The target is a viral endonuclease: MNKQQKIELTQRKELQSDGWHVSQAQSIKSNDGFTNESMQHLVAKLSAAMCLSEIGYRINTEVAHKNGHAEIDLLAYGCADRLTYAVEIETDPDKKRMKEKRCKYLTEHIDDMLVIDLNDMPENMIAAQSFIERELNVCQASR

The starting design is a 74-residue minibinder: SREEIARLRREKDLFWPKFYIIIFLRELAGDDAQEVAEELLDYLSAKDEDNRELYDFLEEFVDENGNFDAEKLR

Folding the sequences together gives this model.
């Protein structure tokens, strides 16, 4: 097993010890089927997943906690020398709700939560991708 | 050809949406791929010219019966 695979395995086990249902595979899913997820949310989720994958992250979406009361839209882990992020994709985020989500999401092995505000995402797909890349640019920083 | 390469360079900003859409529909959407492709075409039908270019691109993978075939790109 190479160094990258060891990092992914280690971090996956750490996240599982936090109670998160994390898969080894790249996992892009929708709880009620992709046809029941809004296209804007799905576009943002796909763009974020591909952006973070290009940086070097392993991606899981709809990551449930074993206690049943939290679910992360997108979890990015397993990137050497970089932080582990929860990414929340939200149509109408407000500071109070986002603080409540941070309390649920920032377990021992998740370093930070980022919020993508869909109200700021353009309908133009090129502009939307640029918007997502800008919002996730902090993920390229080394520890 | 050099003309195709130059056009792809001009349209490099469209490369990632096109690439991600096809990969997702072919490899990740599973049994949902057909319906997601139809809903994505509807989402892209707005008057935005870049979205219309993506619409026209994705529509090439829909046959005369309305069935999505992501393998046409390979």

The site combines nonpolar side chains on the target's helices, including Leu46, Met50, Met125 and Ile126, with loops around its Ile28, Phe34 and Asn124. Below, target residues are marked as such, and all others are the binder's. All structures and binding outcomes here are computed rather than measured. Each candidate is built from and compared with the baseline, the best design so far.

Do tryptophan in place of Leu14 and threonine in place of Glu35 reduce affinity?

Result: Yes, predicted affinity falls sharply. Leu14, in helix 1, lay against target Ile126, and Glu35, in helix 2, against target Thr35. No reliable binding pose emerges, so neither substitution can be singled out.

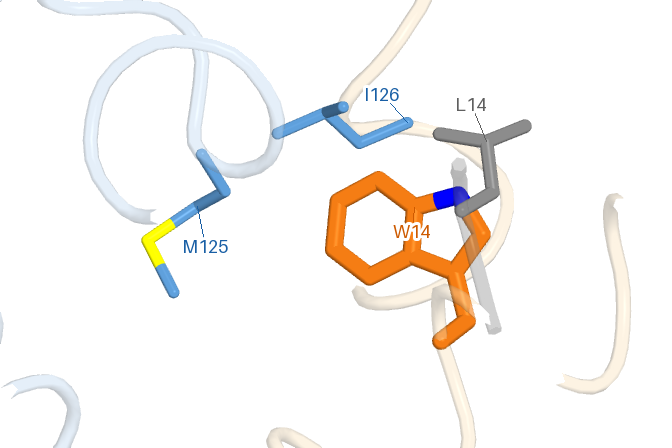
Tryptophan (orange) in place of Leu14 (gray), with target Met125 and Ile126 (blue). In every panel, a dashed line is a polar contact in that particular model; only those that persist from model to model count as bonds in the text.

What are leucine in place of Glu39, glutamine in place of Leu40, lysine in place of Asp48 and methionine in place of Leu54 likely to do to binding?

Result: Diminish it greatly, by prediction. Leu40 touched target Met39, Leu54 touched target Met125, and Asp48 hydrogen-bonded to target Asn124. Disturbing nonpolar and polar contacts together may explain why the binder's placement becomes uncertain.

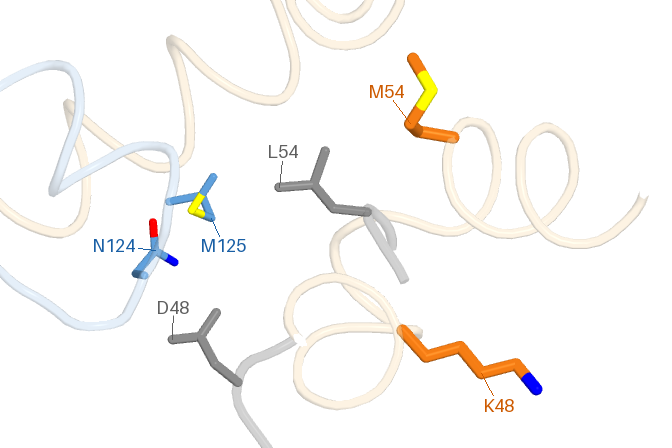
Lysine in place of Asp48 and methionine in place of Leu54, overlaid on the baseline pose beside target Asn124 and Met125.

With alanine in place of Ile21, is binding stronger or weaker?

Result: Much weaker, as modelled. Ile21, in helix 1, only grazed target Met125, yet no convincing complex remains. Its bulk may support the binder's own fold.

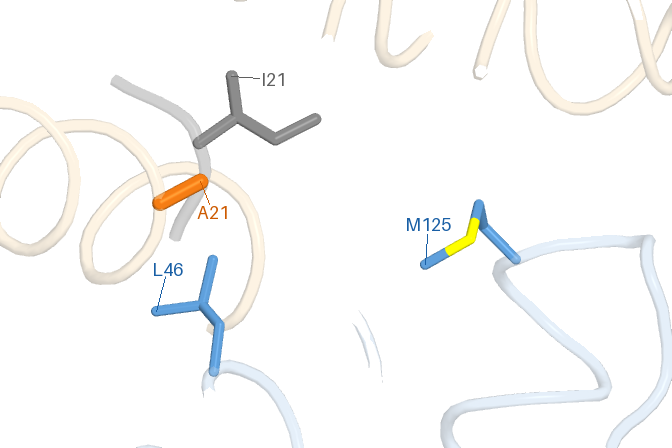
Alanine in place of Ile21, with target Leu46 and Met125.

Would you expect phenylalanine in place of Tyr20, glutamine in place of Glu35, glutamate in place of Asp48 and aspartate in place of Asn51 to loosen the binder's hold?

Result: Yes, the predicted hold loosens greatly. Tyr20 rested on target Met50, and Asn51 hydrogen-bonded to the backbone of target Glu123 and Met125. Aspartate lacks asparagine's donor group, one possible cause among several, but there is no trustworthy pose to inspect.

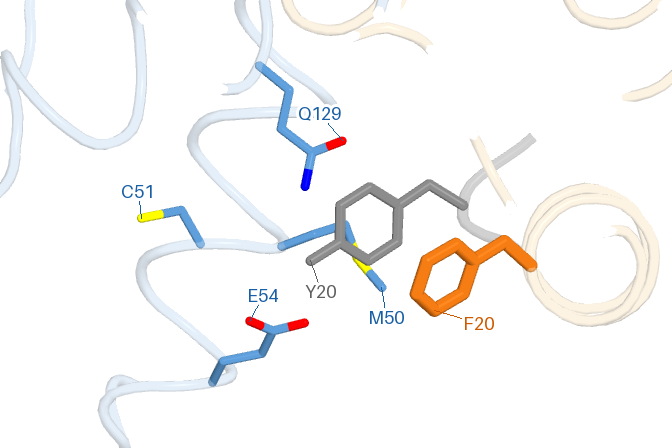
Phenylalanine in place of Tyr20, overlaid on the baseline pose beside target Met50 and Glu54.

Do leucine in place of Glu35 and threonine in place of Asn51 reduce affinity?

Result: Yes, computed affinity drops steeply. Threonine may be too short to reproduce Asn51's bonds from helix 3 to the target backbone. With the pose unresolved, the loss of charge at position 35 could also be responsible.

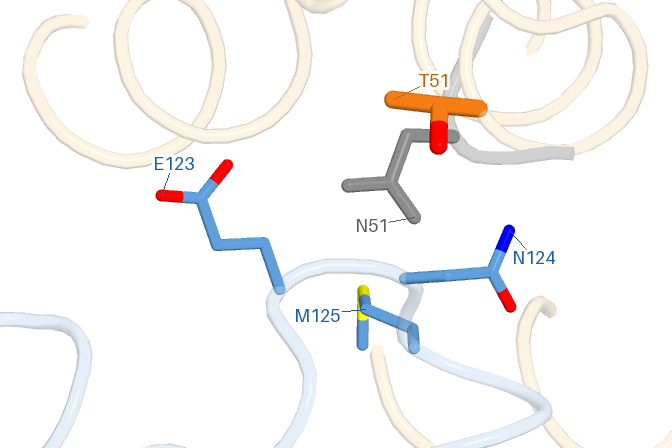
Threonine in place of Asn51, with target Glu123, Asn124 and Met125.

What are leucine in place of Pro17 and lysine in place of Ile23 likely to do to binding?

Result: They are predicted to enhance it, and both enter the baseline. Pro17 touched target Met125, while leucine also reaches target Ile126 and Gln129. Position 23 makes no lasting contact either way. The binder shifts: Tyr20 moves from target Met50 to target Glu54, which Trp16 leaves, Ile21 meets target Met50, and Phe24 trades target Leu42 for target Ala49. Leucine plausibly adds nonpolar surface and regularizes helix 1, although it is not tested alone.

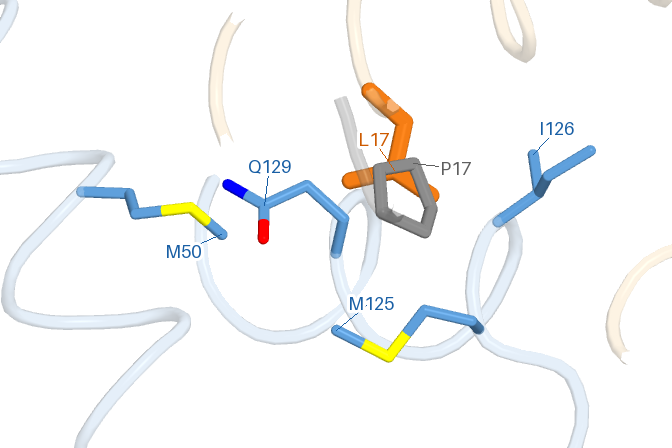
Leucine in place of Pro17, with target Met125, Ile126 and Gln129.

Pick the word for binding with lysine in place of Tyr20: stronger or weaker?

Result: Stronger, by prediction, and Lys20 is carried forward. Tyrosine simply leaned on target Glu54, whereas lysine forms salt bridges with target Glu54 and Glu133. A flexible, positive side chain appears to suit this acidic pair. Leu28 also gains contact with target Gln26.

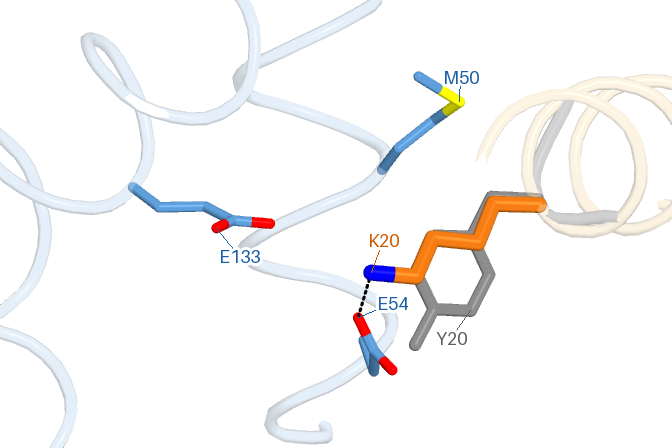
Lysine in place of Tyr20, with target Met50, Glu54 and Glu133.

Would you expect histidine in place of Tyr43 to loosen the hold?

Result: Yes, the modelled hold is far looser. From helix 2, tyrosine covered target Met39, Gln40 and Val43 and hydrogen-bonded to the backbone of target Glu123. Histidine retains only target Val43, suggesting that its smaller ring cannot span the patch.

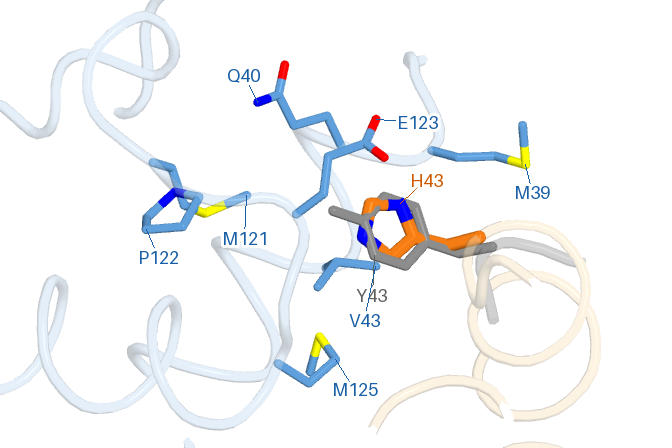
Histidine in place of Tyr43, with target Met39, Gln40, Val43 and Glu123.

Does threonine in place of Asp32 reduce affinity?

Result: Yes, expected affinity decreases greatly. Asp32, in helix 2, hydrogen-bonded to the backbone of target Ile28, a residue threonine hardly reaches. Ala29's backbone bond to target Gln26 also disappears, so the carboxylate probably helps secure this target loop.

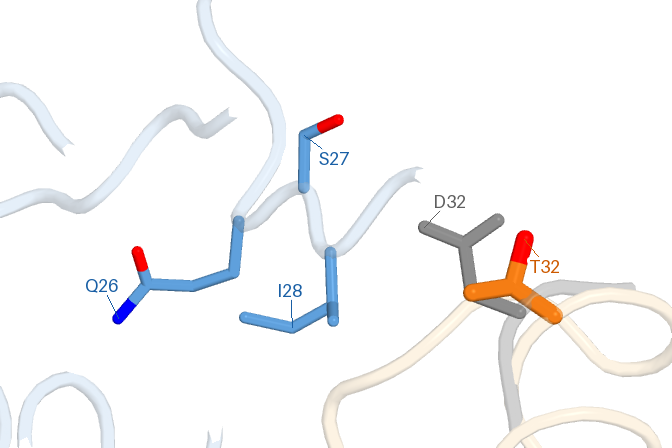
Threonine in place of Asp32, with target Gln26, Ser27 and Ile28.

What are glutamate in place of Asp13 and methionine in place of Leu14 likely to do to binding?

Result: Likely nothing; predicted binding is about equal and the baseline stays. Both helix 1 positions still meet target Ile126, as suits conservative substitutions. Tyr43 loses its bond to target Glu123, hinting that its ring contacts matter more.

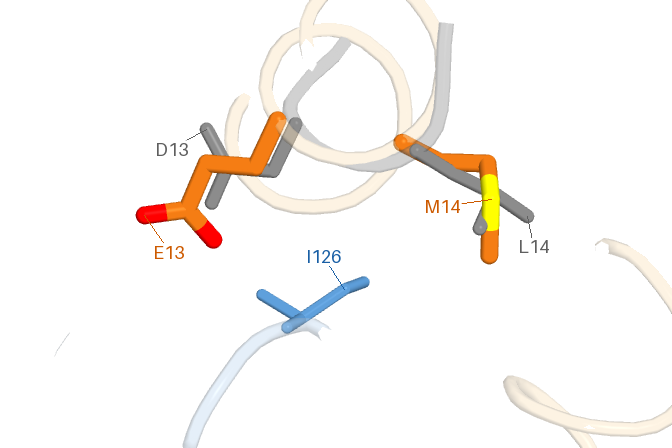
Glutamate in place of Asp13 and methionine in place of Leu14, with target Ile126.

Is binding stronger or weaker with valine in place of Lys20, aspartate in place of both Glu27 and Glu39, and phenylalanine in place of Tyr43?

Result: Far weaker, as computed, with no dependable pose. Valine cannot form Lys20's salt bridges, phenylalanine lacks Tyr43's hydroxyl, and a shorter acid at position 39 may miss target Leu42. Their shares of the loss cannot be separated.

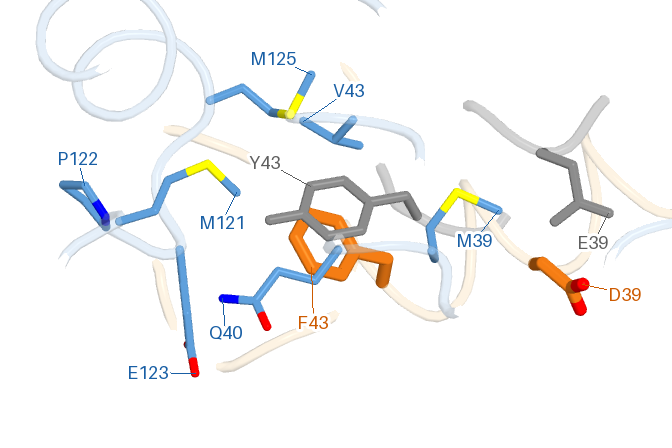
Phenylalanine in place of Tyr43 and aspartate in place of Glu39, with target Met39, Val43 and Glu123.

Would you expect threonine in place of Ala29 to loosen the hold?

Result: Yes, the predicted hold loosens. This loop position loses its backbone hydrogen bond to target Gln26 and merely brushes target Ala25. Leu28 also leaves target Gln26, although Glu27 gains a bond to it. A branched side chain may distort the turn.

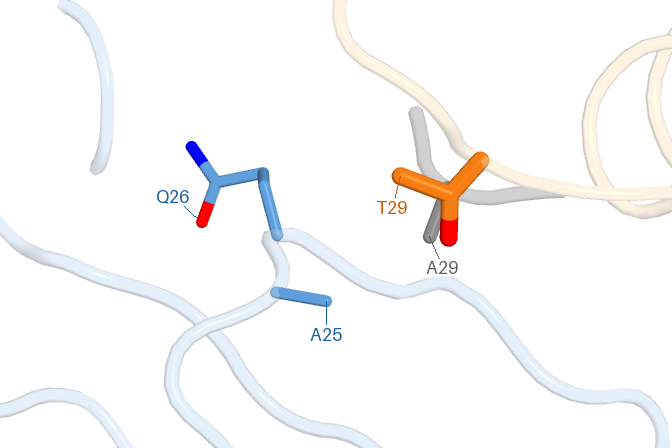
Threonine in place of Ala29, with target Ala25 and Gln26.

Do phenylalanine in place of Leu28 and serine in place of Glu35 reduce affinity?

Result: Yes, modelled affinity falls a long way. Phenylalanine keeps leucine's contact with target Gln26 but exchanges packing against target Ile28 for a backbone bond. Asp32 and Val36 lose their hold on target Ile28, and Ala29 its bond to target Gln26. The ring may rearrange the loop, though position 35, scarcely in contact, cannot be excluded.

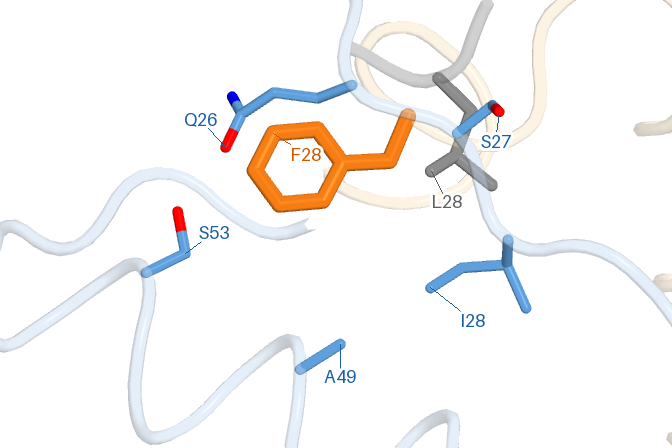
Phenylalanine in place of Leu28, with target Gln26, Ser27 and Ile28.

What are glutamine in place of Glu27, aspartate in place of Glu35, and phenylalanine in place of both Val36 and Glu39 likely to do to binding?

Result: They are expected to diminish it severely. On helix 2, Phe36 adds contacts with target Lys29 and Leu42, and Phe39 with target Phe34 and Met39. However, Ala29 and Asp32 lose their bonds to the target backbone. The extra bulk may displace that target loop.

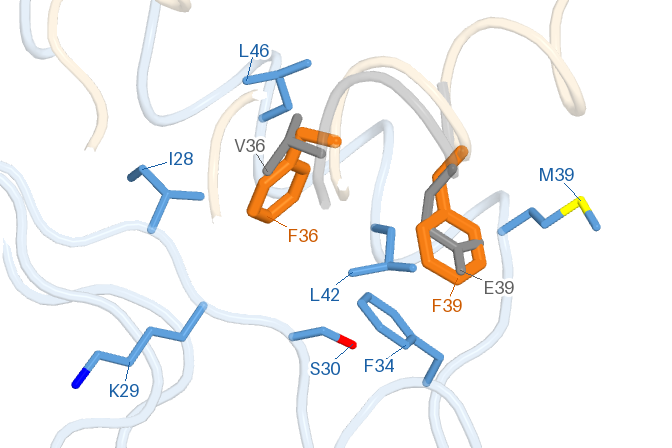
Phenylalanine in place of Val36 and Glu39, with target Ile28, Phe34 and Leu42.

Stronger or weaker: what is binding like with threonine in place of Ile21 and arginine in place of Phe24?

Result: Much weaker, by prediction, and the binder cannot be placed reliably. Both original residues touched target Met50, with Phe24 also covering target Ile28, Leu46 and Ala49. Polar or charged groups probably suit this greasy patch poorly.

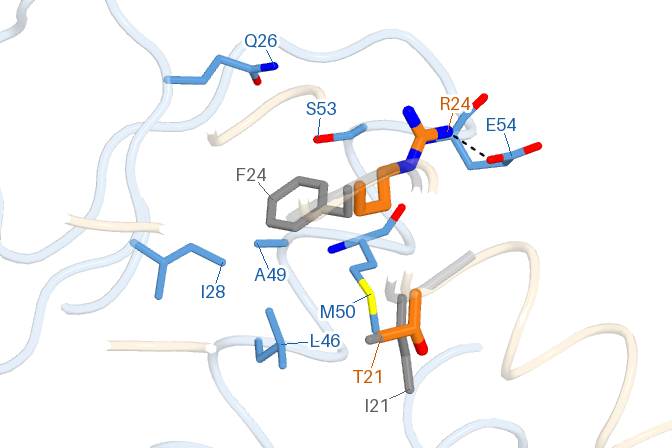
Arginine in place of Phe24 and threonine in place of Ile21, with target Leu46, Ala49 and Met50.

Would you expect glutamine in place of Glu11, arginine in place of Phe19, isoleucine in place of Phe24 and glutamate in place of Asp32 to loosen the hold?

Result: No, the predicted hold tightens, and all four are kept. Ile24 covers less than phenylalanine but stays on target Ala49 and Met50, and Leu17 and Lys20 now reach that methionine too. The longer Glu32 keeps the bond to target Ile28's backbone and adds one to target Ser27. Glu27 bonds to target Gln26 as Ala29 lets go. Positions 11 and 19 have no persistent target contact. Better loop anchoring may contribute, but no substitution is isolated.

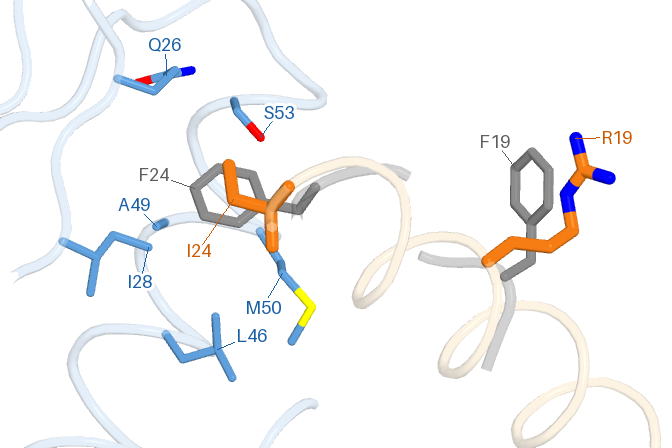
Isoleucine in place of Phe24 and arginine in place of Phe19, with target Leu46, Ala49 and Met50.

This candidate is the best overall, predicted to bind far better than the start: SREEIARLRRQKDLFWLKRKIIKILRELAGDEAQEVAEELLDYLSAKDEDNRELYDFLEEFVDENGNFDAEKLR

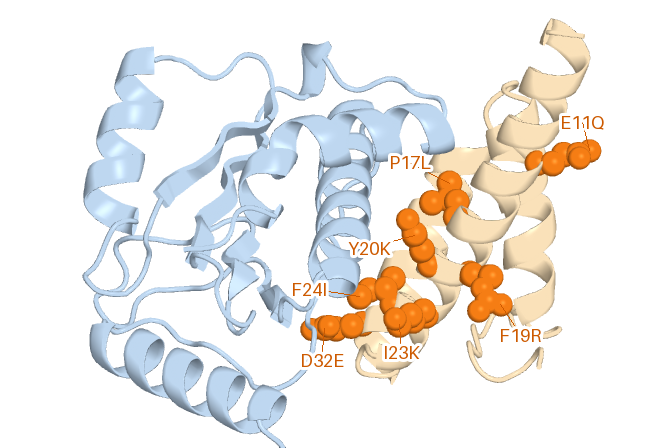
The final complex, with the target pale blue, the binder pale orange and substituted side chains as orange spheres.

The predictions favor a nonpolar face on helix 1, with Leu17, Ile21 and Ile24 around target Met50 and Leu14 against target Ile126. Beside it they favor lysine at position 20, which ends up paired with target Glu133. On helix 2, they prefer an acid at position 32 that reaches the backbone of target Ile28, and tyrosine at 43 across target Met39, Gln40 and Val43. Asp48, Asp50 and Asn51 supply hydrogen bonds around target Asn124.

The predictions disfavor alanine at 21, histidine at 43 and threonine at 29 or 32. Less certainly, because the substitutions came in groups, they argue against charge at 24, replacing Asn51, and aromatic bulk at 28, 36 or 39, where new contacts may cost the bonds that hold the target's loop.